The binder covers a patch of the UPF0235 protein ASD58_24225, from Burkholderiales, where stretches of helix meet neighboring loops. This surface offers exposed backbone, small nonpolar side chains and charges of both signs. The binder is a nanobody, with three binding loops, CDR1 to CDR3, on a supporting framework.

Target sequence: MSRSWCSPLPGGVRLAVQIQPNAKKTEVVGVLDDALKIKLAAQPIEGKANEALVKWLAGALGVSRSAVTLTHGQTNKKKLLEVTGVTLDDVGRLLNRSISV

Starting binder: QVQLQESGGGLVQPGGSLRLSCAASGSISSDFRIGWYRQVPGKERELVATIKDSGVTNFADSARGRFTISRGNAKNTVYLQMNNLKPEDTAVYYCWSLKYSRGIIQTWGQGTQVTVSS

Predicted structure:
């Protein structure tokens, strides 16, 4: 099964995320423009938003923060990340979290 | 609903070893990630090690190479073997599980104290 917002890597997954900062709590709201859209509880200050995104993804997927790497989009709302130690099924469950709420 | 019970904490000298156990009251067999966090007072809980139902493991940098994580044959117990312990490893260790169902569900144990001092 192919998803527009994530693809397999050796030992992990690459994913595209679009963030919306200044949220009250961090949550996945769905897929938009081939990216997983996440409302992010962080100020829209580039370094703070990126740090919060990496921390939240690591916690949500049950991996260390060093397993999550922001590879593109340090200054952009649309970001590319690589996560080791997870499968496409693991990452796909992030959508279940947004849909069930 | 999974309930988690830790054991095996204690006092150990630097360079020593401890084995923590986590007994789960429910099945941990599918769509689970289970493992260990630790917390030093005044700091956030940090991941130490996790293991998936598939057997794939993940470790914090501070634990990699010194700690191993495994599941028991009965699938209801998870072990953390901690070798070459250092004073920096002193913390409360919590068993933790993450179930991917209709959402992401975390479950925490009560914690067990590990103290590394001479």
């Amino acid at each position: 099964m192919s998803r527009s917002w994530c693809s397999p890597l050796p030992g992990g997954v690459r994913l595209a995320v679009q963030i919306q900062p200044n949220a009250k709590k961090t949550e996945v709201v769905g897929v938009l423009d081939d990216a997983l859209k996440i409302k992010l509880a962080a100020q829209p200050i580039e370094g703070k938003a990126n740090e919060a995104l990496v921390k939240w993804l690591a916690g949500a997927l049950g991996v260390s923060r060093s397993a999550v790497t922001l590879t593109h989009g340090q200054t952009n709302k649309k970001k590319l990340l690589e996560v080791t130690g997870v499968t496409l099924d693991d990452v796909g469950r992030l959508l279940n979290r947004s849909i069930s709420v | 609903q999974v309930q988690l019970q830790e054991s095996g904490g204690g006092l150990v000298q630097p360079g020593g070893s401890l084995r923590l156990s986590c007994a789960a009251s429910g099945s941990i067999s599918s769509d689970f990630r289970i493992g260990w966090y630790r917390q030093v007072p005044g700091k956030e809980r940090e991941l130490v090690a996790t293991i998936k139902d598939s057997g794939v493991t993940n470790f914090a940098d501070s634990a990699r190479g010194r700690f191993t994580i495994s599941r028991g044959n009965a699938k209801n117990t998870v072990y953390l073997q901690m070798n070459n312990l250092k004073p920096e490893d002193t913390a409360v260790y919590y068993c933790w599980s993450l179930k991917y169902s209709r959402g992401i569900i975390q479950t925490w144990g009560q914690g067990t104290q590990v103290t590394v001092s001479s």

Every structure and binding change here is computed by a model, and none is measured. Residues are numbered sequentially along each chain, without an antibody numbering scheme. All substitutions are in the binder, and each mutant is built from and compared with the current lead, initially the starting binder.

## Mutant 1: position 98

Leu98, in CDR3, rests against the target's Leu61. Is leucine 98 to arginine a neutral change for binding?

Prediction: No, it is detrimental. The model cannot place this mutant confidently, perhaps because a long, charged side chain suits a nonpolar contact poorly.

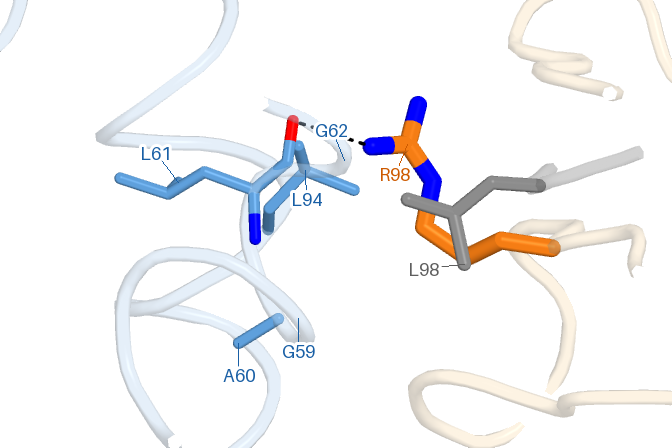
Leucine 98 to arginine near the target's Leu61 and Gly62, with the old side chain gray, the new one orange and target residues blue. Here and below, any dashes link polar atoms that lie close in one sampled model; the text counts only contacts that most of the models share.

## Mutant 2: position 32

Phe32, in CDR1, has no steady contact with the target. What happens to binding with phenylalanine 32 to tyrosine?

Prediction: Binding stays put. Tyr32 touches and hydrogen-bonds to the target's Asp90, but the binder's Asp31 loses its salt bridge to the target's Arg93. The binder's Tyr100 also trades hydrogen bonds with the target's Leu61 and Arg93 for one to the Ala60 backbone. Gains and losses seem to cancel, and Phe32 stays.

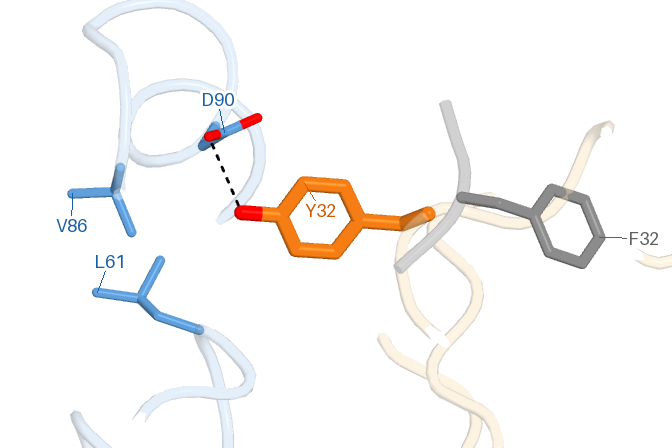
Phenylalanine 32 to tyrosine, with the target's Leu61, Val86 and Asp90.

## Mutant 3: position 106

Gln106, in CDR3, makes no lasting contact with the target. Is glutamine 106 to threonine worth making?

Prediction: Probably not, as binding is expected to fall. No reliable pose emerges, and the contacts do not explain why.

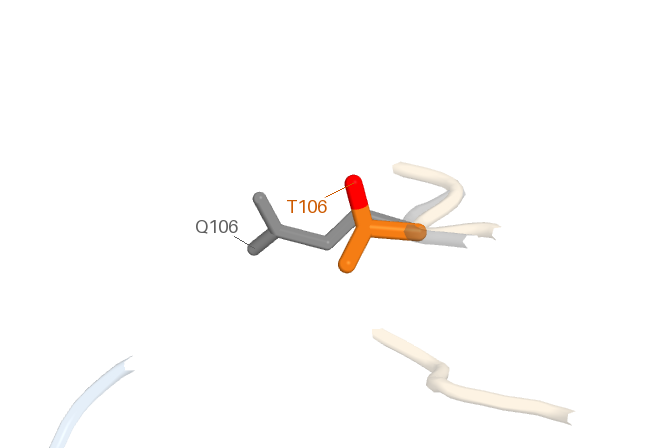
Glutamine 106 to threonine, overlaid on the lead's pose, with no target residue close enough to draw.

## Mutant 4: positions 31 and 102

Asp31, in CDR1, forms a salt bridge with the target's Arg93, while Arg102, in CDR3, grazes the target's Asn96. Do aspartate 31 to alanine and arginine 102 to proline together compromise binding?

Prediction: Yes, binding is compromised, and the pose becomes uncertain. Alanine cannot form the salt bridge and proline restricts the loop's backbone, so either could be responsible.

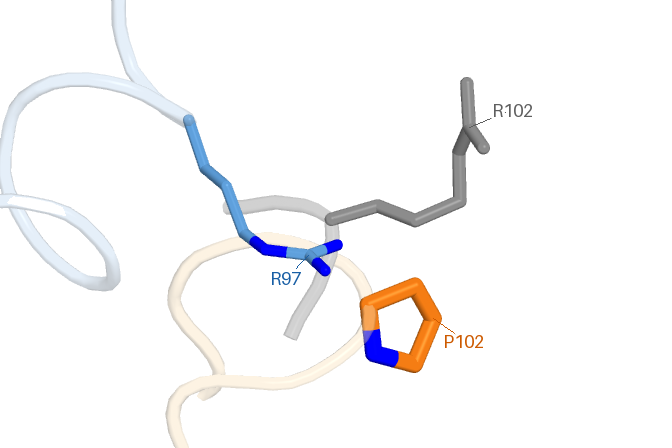
Arginine 102 to proline, with the target's Arg97.

## Mutant 5: positions 58 and 98

Asn58, in CDR2, lies against the target's Val63 and hydrogen-bonds to its Ser64 backbone; the binder's Leu98 touches the target's Leu61. Will asparagine 58 to glutamine with leucine 98 to tyrosine let the binder engage more strongly?

Prediction: No, less strongly, with no dependable pose. Both side chains grow and might crowd the interface, but their effects cannot be separated.

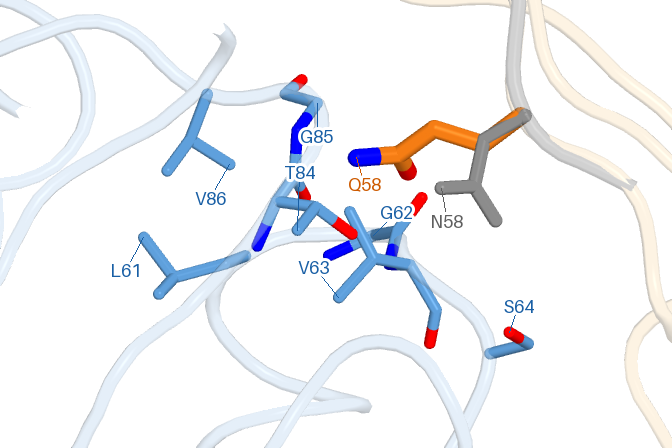
Asparagine 58 to glutamine, overlaid on the lead's pose near the target's Val63 and Ser64.

## Mutant 6: positions 96 and 102

Trp96, in CDR3, covers the target's Gly62, and the binder's Arg102 brushes the target's Asn96. What is the verdict on tryptophan 96 to asparagine with arginine 102 to leucine?

Prediction: Detrimental. The model finds no convincing placement. Losing the broad ring over the glycine may matter, though the second substitution could contribute too.

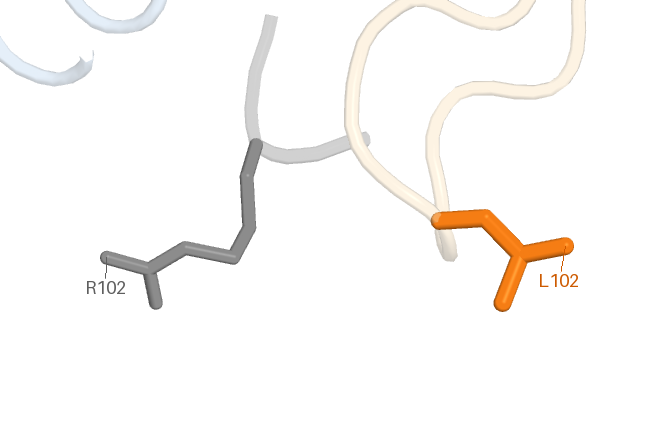
Arginine 102 to leucine, overlaid on the lead's pose, with no target residue in drawing range.

## Mutant 7: position 52

Lys52, in CDR2, presses against the target's Asp90 and forms a salt bridge with it. Is lysine 52 to asparagine a neutral change?

Prediction: No, it is beneficial, and this mutant becomes the current lead. Asn52 still touches that aspartate, now through a hydrogen bond. The binder's Phe32 and Val56 gain contacts with the target's Arg93 and Gly85, respectively. There are costs: the binder's Asp53 approaches the like-charged Asp90, and its Asp31, Asp61 and Tyr100 lose their links to the target's Arg93, Ser66 and Leu61, in that order.

Why might giving up a salt bridge help? The binder's Arg33 already pairs with the target's Asp90, so a short, neutral partner may fit beside it better than another long, positive one.

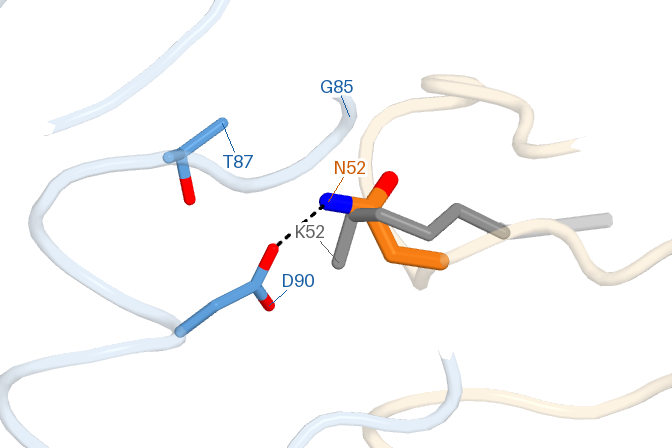
Lysine 52 to asparagine, with the target's Gly85, Thr87 and Asp90.

## Mutant 8: position 33

Besides pairing with the target's Asp90, Arg33 in CDR1 lies on the target's Gly62 and hydrogen-bonds to its Leu61 and Gly85 backbones. What happens to binding with arginine 33 to glutamine?

Prediction: Binding decreases sharply, and no pose is trustworthy. Glutamine can donate hydrogen bonds, but probably lacks the reach and charge to join these target segments.

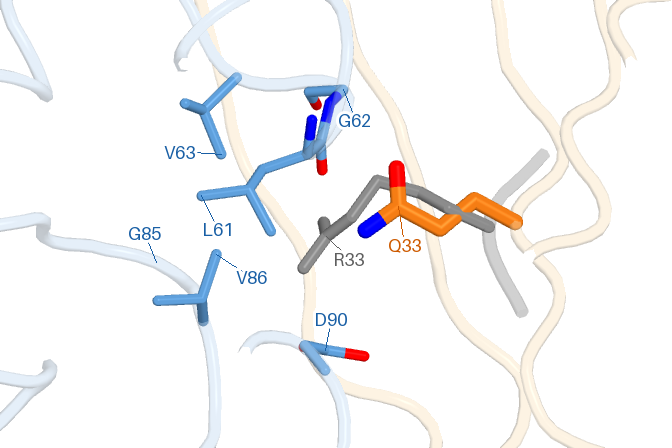
Arginine 33 to glutamine, overlaid on the lead's pose near the target's Leu61, Gly85 and Asp90.

## Mutant 9: position 33

The lead retains Arg33, with its salt bridge and backbone hydrogen bonds. Is arginine 33 to isoleucine worth trying?

Prediction: Probably not; a large fall in binding is expected. The placement is again uncertain. Isoleucine offers nonpolar bulk but none of the polar bonds this spot appears to need.

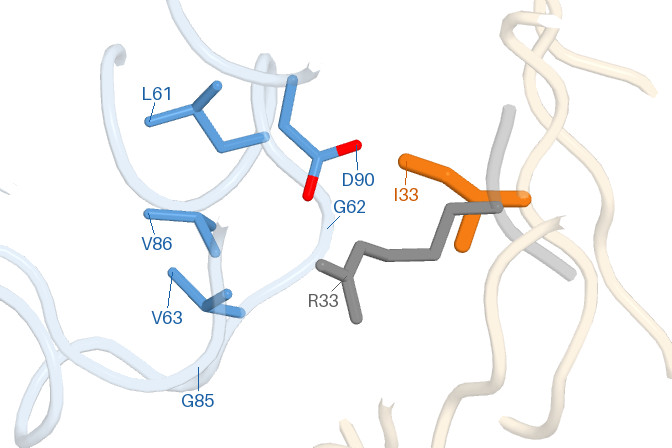
Arginine 33 to isoleucine, overlaid on the lead's pose near the target's Gly62, Gly85 and Asp90.

## Mutant 10: positions 32 and 50

Phe32 now leans on the target's Arg93, and Thr50, in CDR2, hydrogen-bonds to the target's Gly62 backbone. Does phenylalanine 32 to tyrosine with threonine 50 to glutamate compromise binding?

Prediction: Yes, severely, leaving no credible pose. Glutamate is the likelier cause, since it is longer and its carboxylate cannot donate a hydrogen bond to a backbone carbonyl. The tyrosine was tolerated earlier, but in a different lead, so it is not cleared.

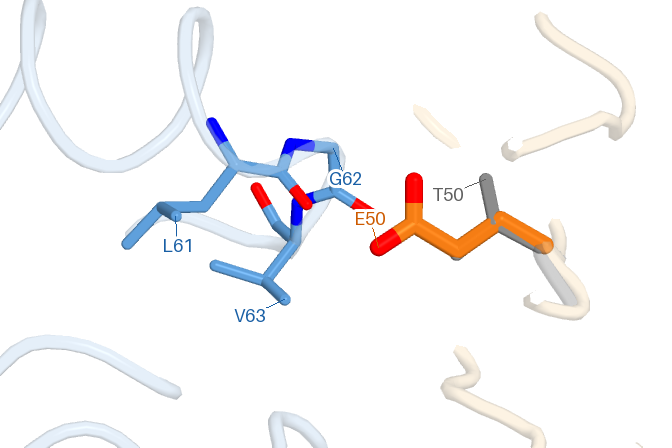
Threonine 50 to glutamate, overlaid on the lead's pose beside the target's Leu61, Gly62 and Val63.

## Mutant 11: positions 58 and 96

Asn58 contacts the target's Val63 and Ser64 backbone, and Trp96 sits over the target's Gly62. Will asparagine 58 to serine with tryptophan 96 to isoleucine give stronger engagement?

Prediction: Yes, stronger, and both substitutions enter the current lead. Ser58 keeps both of asparagine's contacts, whereas Ile96 has no steady partner. The binder's Arg33 shifts a backbone hydrogen bond from the target's Leu61 to Gly62, and the binder's Asp61 regains the target's Ser66. Its Leu98 and Tyr100 lose their respective contacts with the target's Leu61 and Ala60. The compact serine may fit better, but this pair alone cannot assign credit.

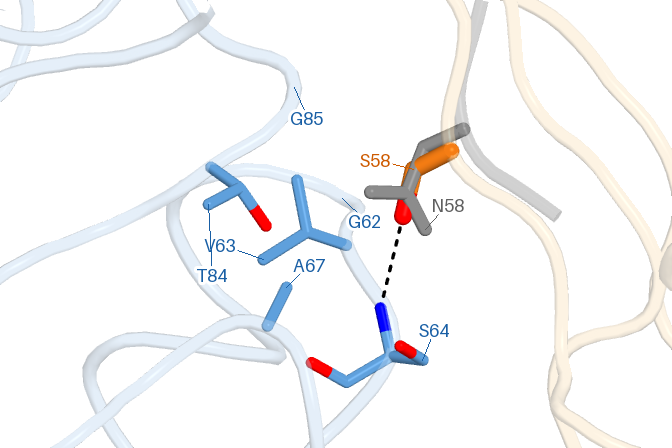
Asparagine 58 to serine, with the target's Gly62, Val63 and Ser64.

## Mutant 12: position 59

Phe59, in CDR2, hydrogen-bonds through its own backbone to the target's Ser64. What is the verdict on phenylalanine 59 to proline?

Prediction: Detrimental. Pro59 only skims that serine, and the binder's Ser58 loses its hydrogen bond there too. The binder's Arg33 switches back from the target's Gly62 backbone to Leu61. Proline has no backbone NH to donate, which plausibly disrupts this edge of the interface.

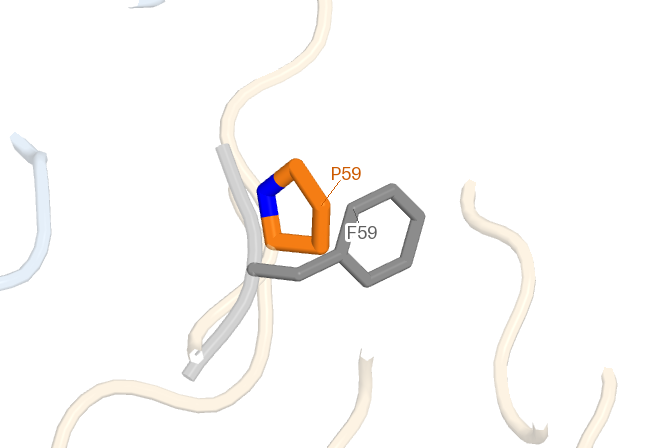
Phenylalanine 59 to proline, with no target residue close enough to draw.

## Mutant 13: position 96

Ile96 has no consistent contact with the target. Is isoleucine 96 to tryptophan a neutral change?

Prediction: No, it is beneficial, and tryptophan returns to the current lead. Trp96 covers the target's Gly62 again, and the binder's Leu98 recovers its contact with the target's Leu61. Glycine leaves the backbone exposed, which probably suits a broad, flat ring.

This also untangles mutant 11. The new lead differs from mutant 7 only by Ser58, so the serine earns that predicted gain, apparently despite the isoleucine.

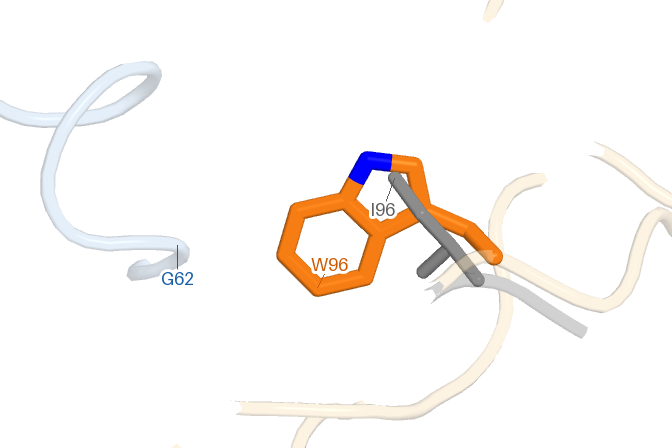
Isoleucine 96 to tryptophan, with the target's Gly62.

## Mutant 14: positions 32 and 33

Phe32 has no steady partner in this lead, while Arg33 engages the target's Gly62, Gly85 and Asp90. What happens with phenylalanine 32 to arginine plus arginine 33 to tyrosine?

Prediction: Binding drops steeply, and the pose is unresolved. An arginine next door apparently cannot stand in for Arg33. That fits the earlier substitutions at 33, though neither change is isolated here.

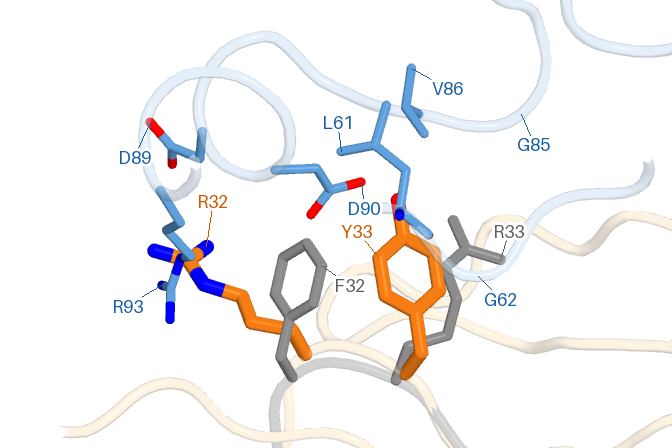
Phenylalanine 32 to arginine and arginine 33 to tyrosine, overlaid on the lead's pose near the target's Gly85, Asp90 and Arg93.

## Mutant 15: positions 58 and 98

Ser58 touches the target's Val63 and bonds to its Ser64 backbone; Leu98 meets the target's Leu61. Is serine 58 to threonine with leucine 98 to phenylalanine worthwhile?

Prediction: Probably not; binding is expected to fall a long way. The model settles on no clear pose. Both substitutions preserve chemical character while adding bulk, so either site, or both, may be short of room.

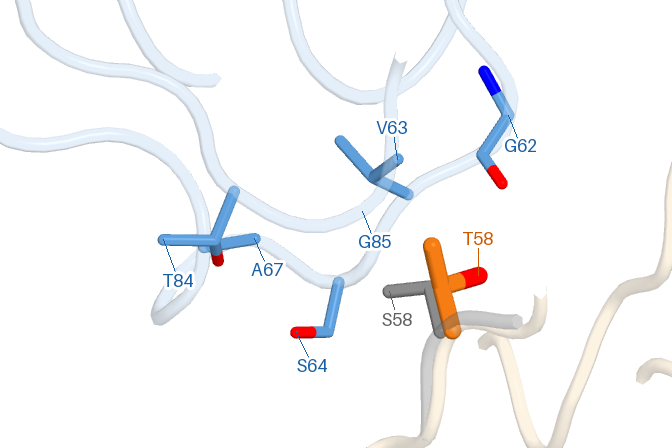
Serine 58 to threonine, overlaid on the lead's pose beside the target's Val63 and Ser64.

## Mutant 16: position 105

Ile105, in CDR3, makes no stable contact with the target. Does isoleucine 105 to threonine compromise binding?

Prediction: No, binding is essentially intact. Thr105 finds no steady partner either, which probably explains the tolerance. The lead keeps isoleucine.

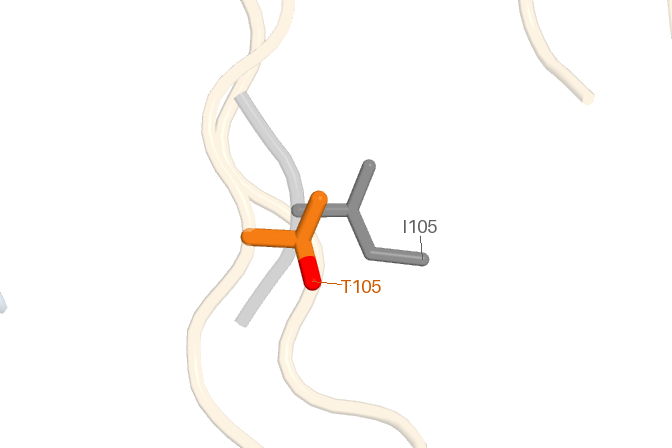
Isoleucine 105 to threonine, with no target residue near enough to show.

## Mutant 17: position 98

Leu98 still rests on the target's Leu61, in a lead that now carries Asn52 and Ser58. Will leucine 98 to arginine give stronger engagement here?

Prediction: No, much weaker. Arg98 does hydrogen-bond to the target's Leu61 backbone, but the nonpolar contact is lost. The new bond probably cannot repay the cost of drawing a charge out of water.

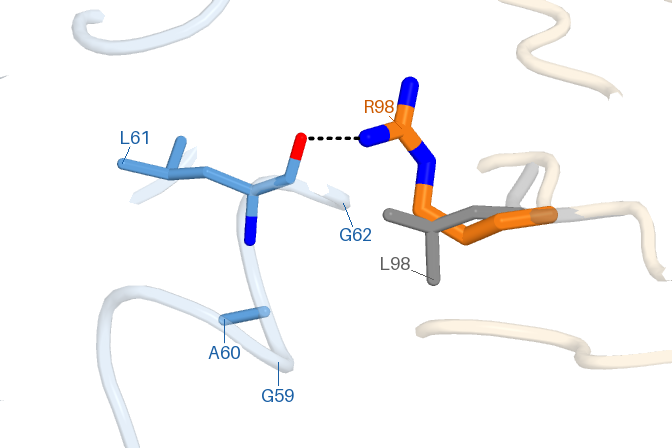
Leucine 98 to arginine, with the target's Gly59, Ala60, Leu61 and Gly62.

## Mutant 18: positions 32 and 105

Neither Phe32 nor Ile105 steadily touches the target in this lead. What is the verdict on phenylalanine 32 to tyrosine with isoleucine 105 to threonine?

Prediction: Neutral. Neither new side chain gains a lasting contact, so the interface presumably changes little. Neither substitution is carried forward.

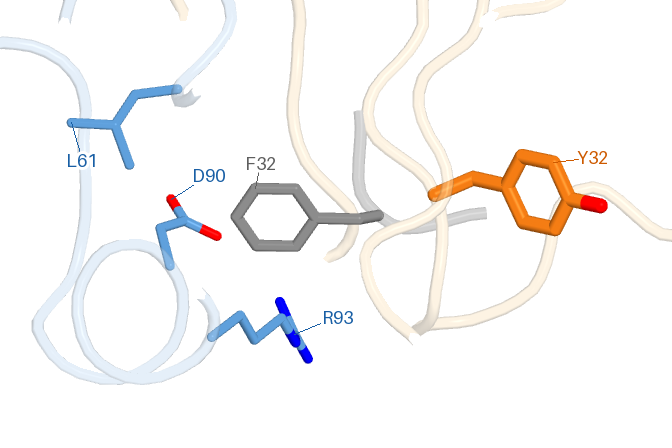
Phenylalanine 32 to tyrosine, with the target's Leu61, Asp90 and Arg93.

## Mutant 19: position 100

Tyr100, in CDR3, lies against the target's Arg93 and hydrogen-bonds to its Ala60 backbone. Is tyrosine 100 to phenylalanine a neutral change?

Prediction: No, it is strongly detrimental, and the lead keeps tyrosine. Phe100 still touches the arginine but loses the hydrogen bond. The missing hydroxyl probably anchors the loop, although mutant 11 improved without that bond, so it may not be the whole explanation.

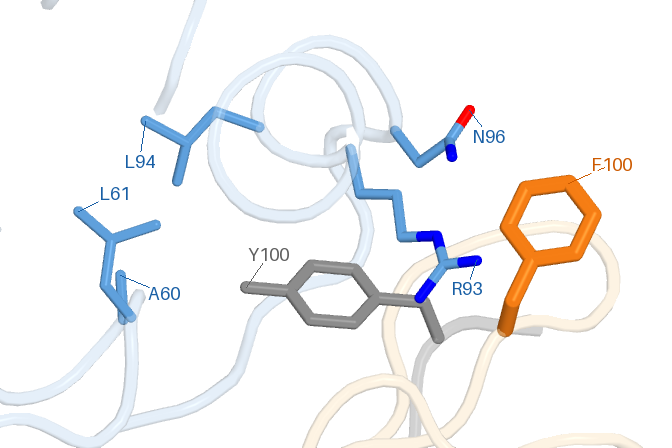
Tyrosine 100 to phenylalanine, with the target's Ala60, Leu61 and Arg93.

## What the predictions favor

The best design is mutant 13, which differs from the start by lysine 52 to asparagine and asparagine 58 to serine. It is predicted to bind far better than the starting binder, with moderate confidence in the modelled interface.

Final binder: QVQLQESGGGLVQPGGSLRLSCAASGSISSDFRIGWYRQVPGKERELVATINDSGVTSFADSARGRFTISRGNAKNTVYLQMNNLKPEDTAVYYCWSLKYSRGIIQTWGQGTQVTVSS

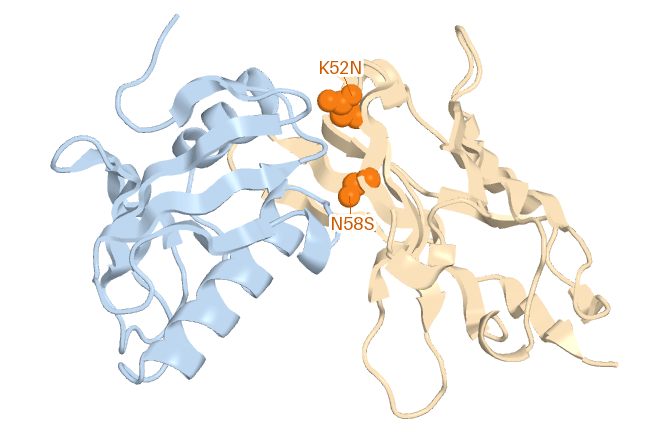
The whole final complex, with the target pale blue, the binder pale orange and the side chains that differ from the start as orange spheres.

Around the target's Asp90, the predictions favor a long, positive arginine at binder position 33, which also reaches the target's Gly85 backbone, and a short, neutral asparagine at 52. Along the target's Gly62 to Ser64 loop, they favor a broad tryptophan ring at 96, a small serine at 58, a free backbone NH at 59 and, less certainly, threonine at 50. The target's Leu61 is best met by nonpolar leucine at 98, and its Ala60 and Arg93 by tyrosine at 100, hydroxyl included. Framework Glu44, Leu47 and Asp61 also contact the target, but remain untested.

The predictions argue against replacing Arg33, putting arginine at 98 or proline at 59, and removing the hydroxyl at 100. Paired substitutions also caution against glutamate at 50 and extra bulk at 58 or 98. Tyrosine at 32 and threonine at 105 are tolerated without gain, but the result at 106 warns that a residue with no steady target contact is not always free to change.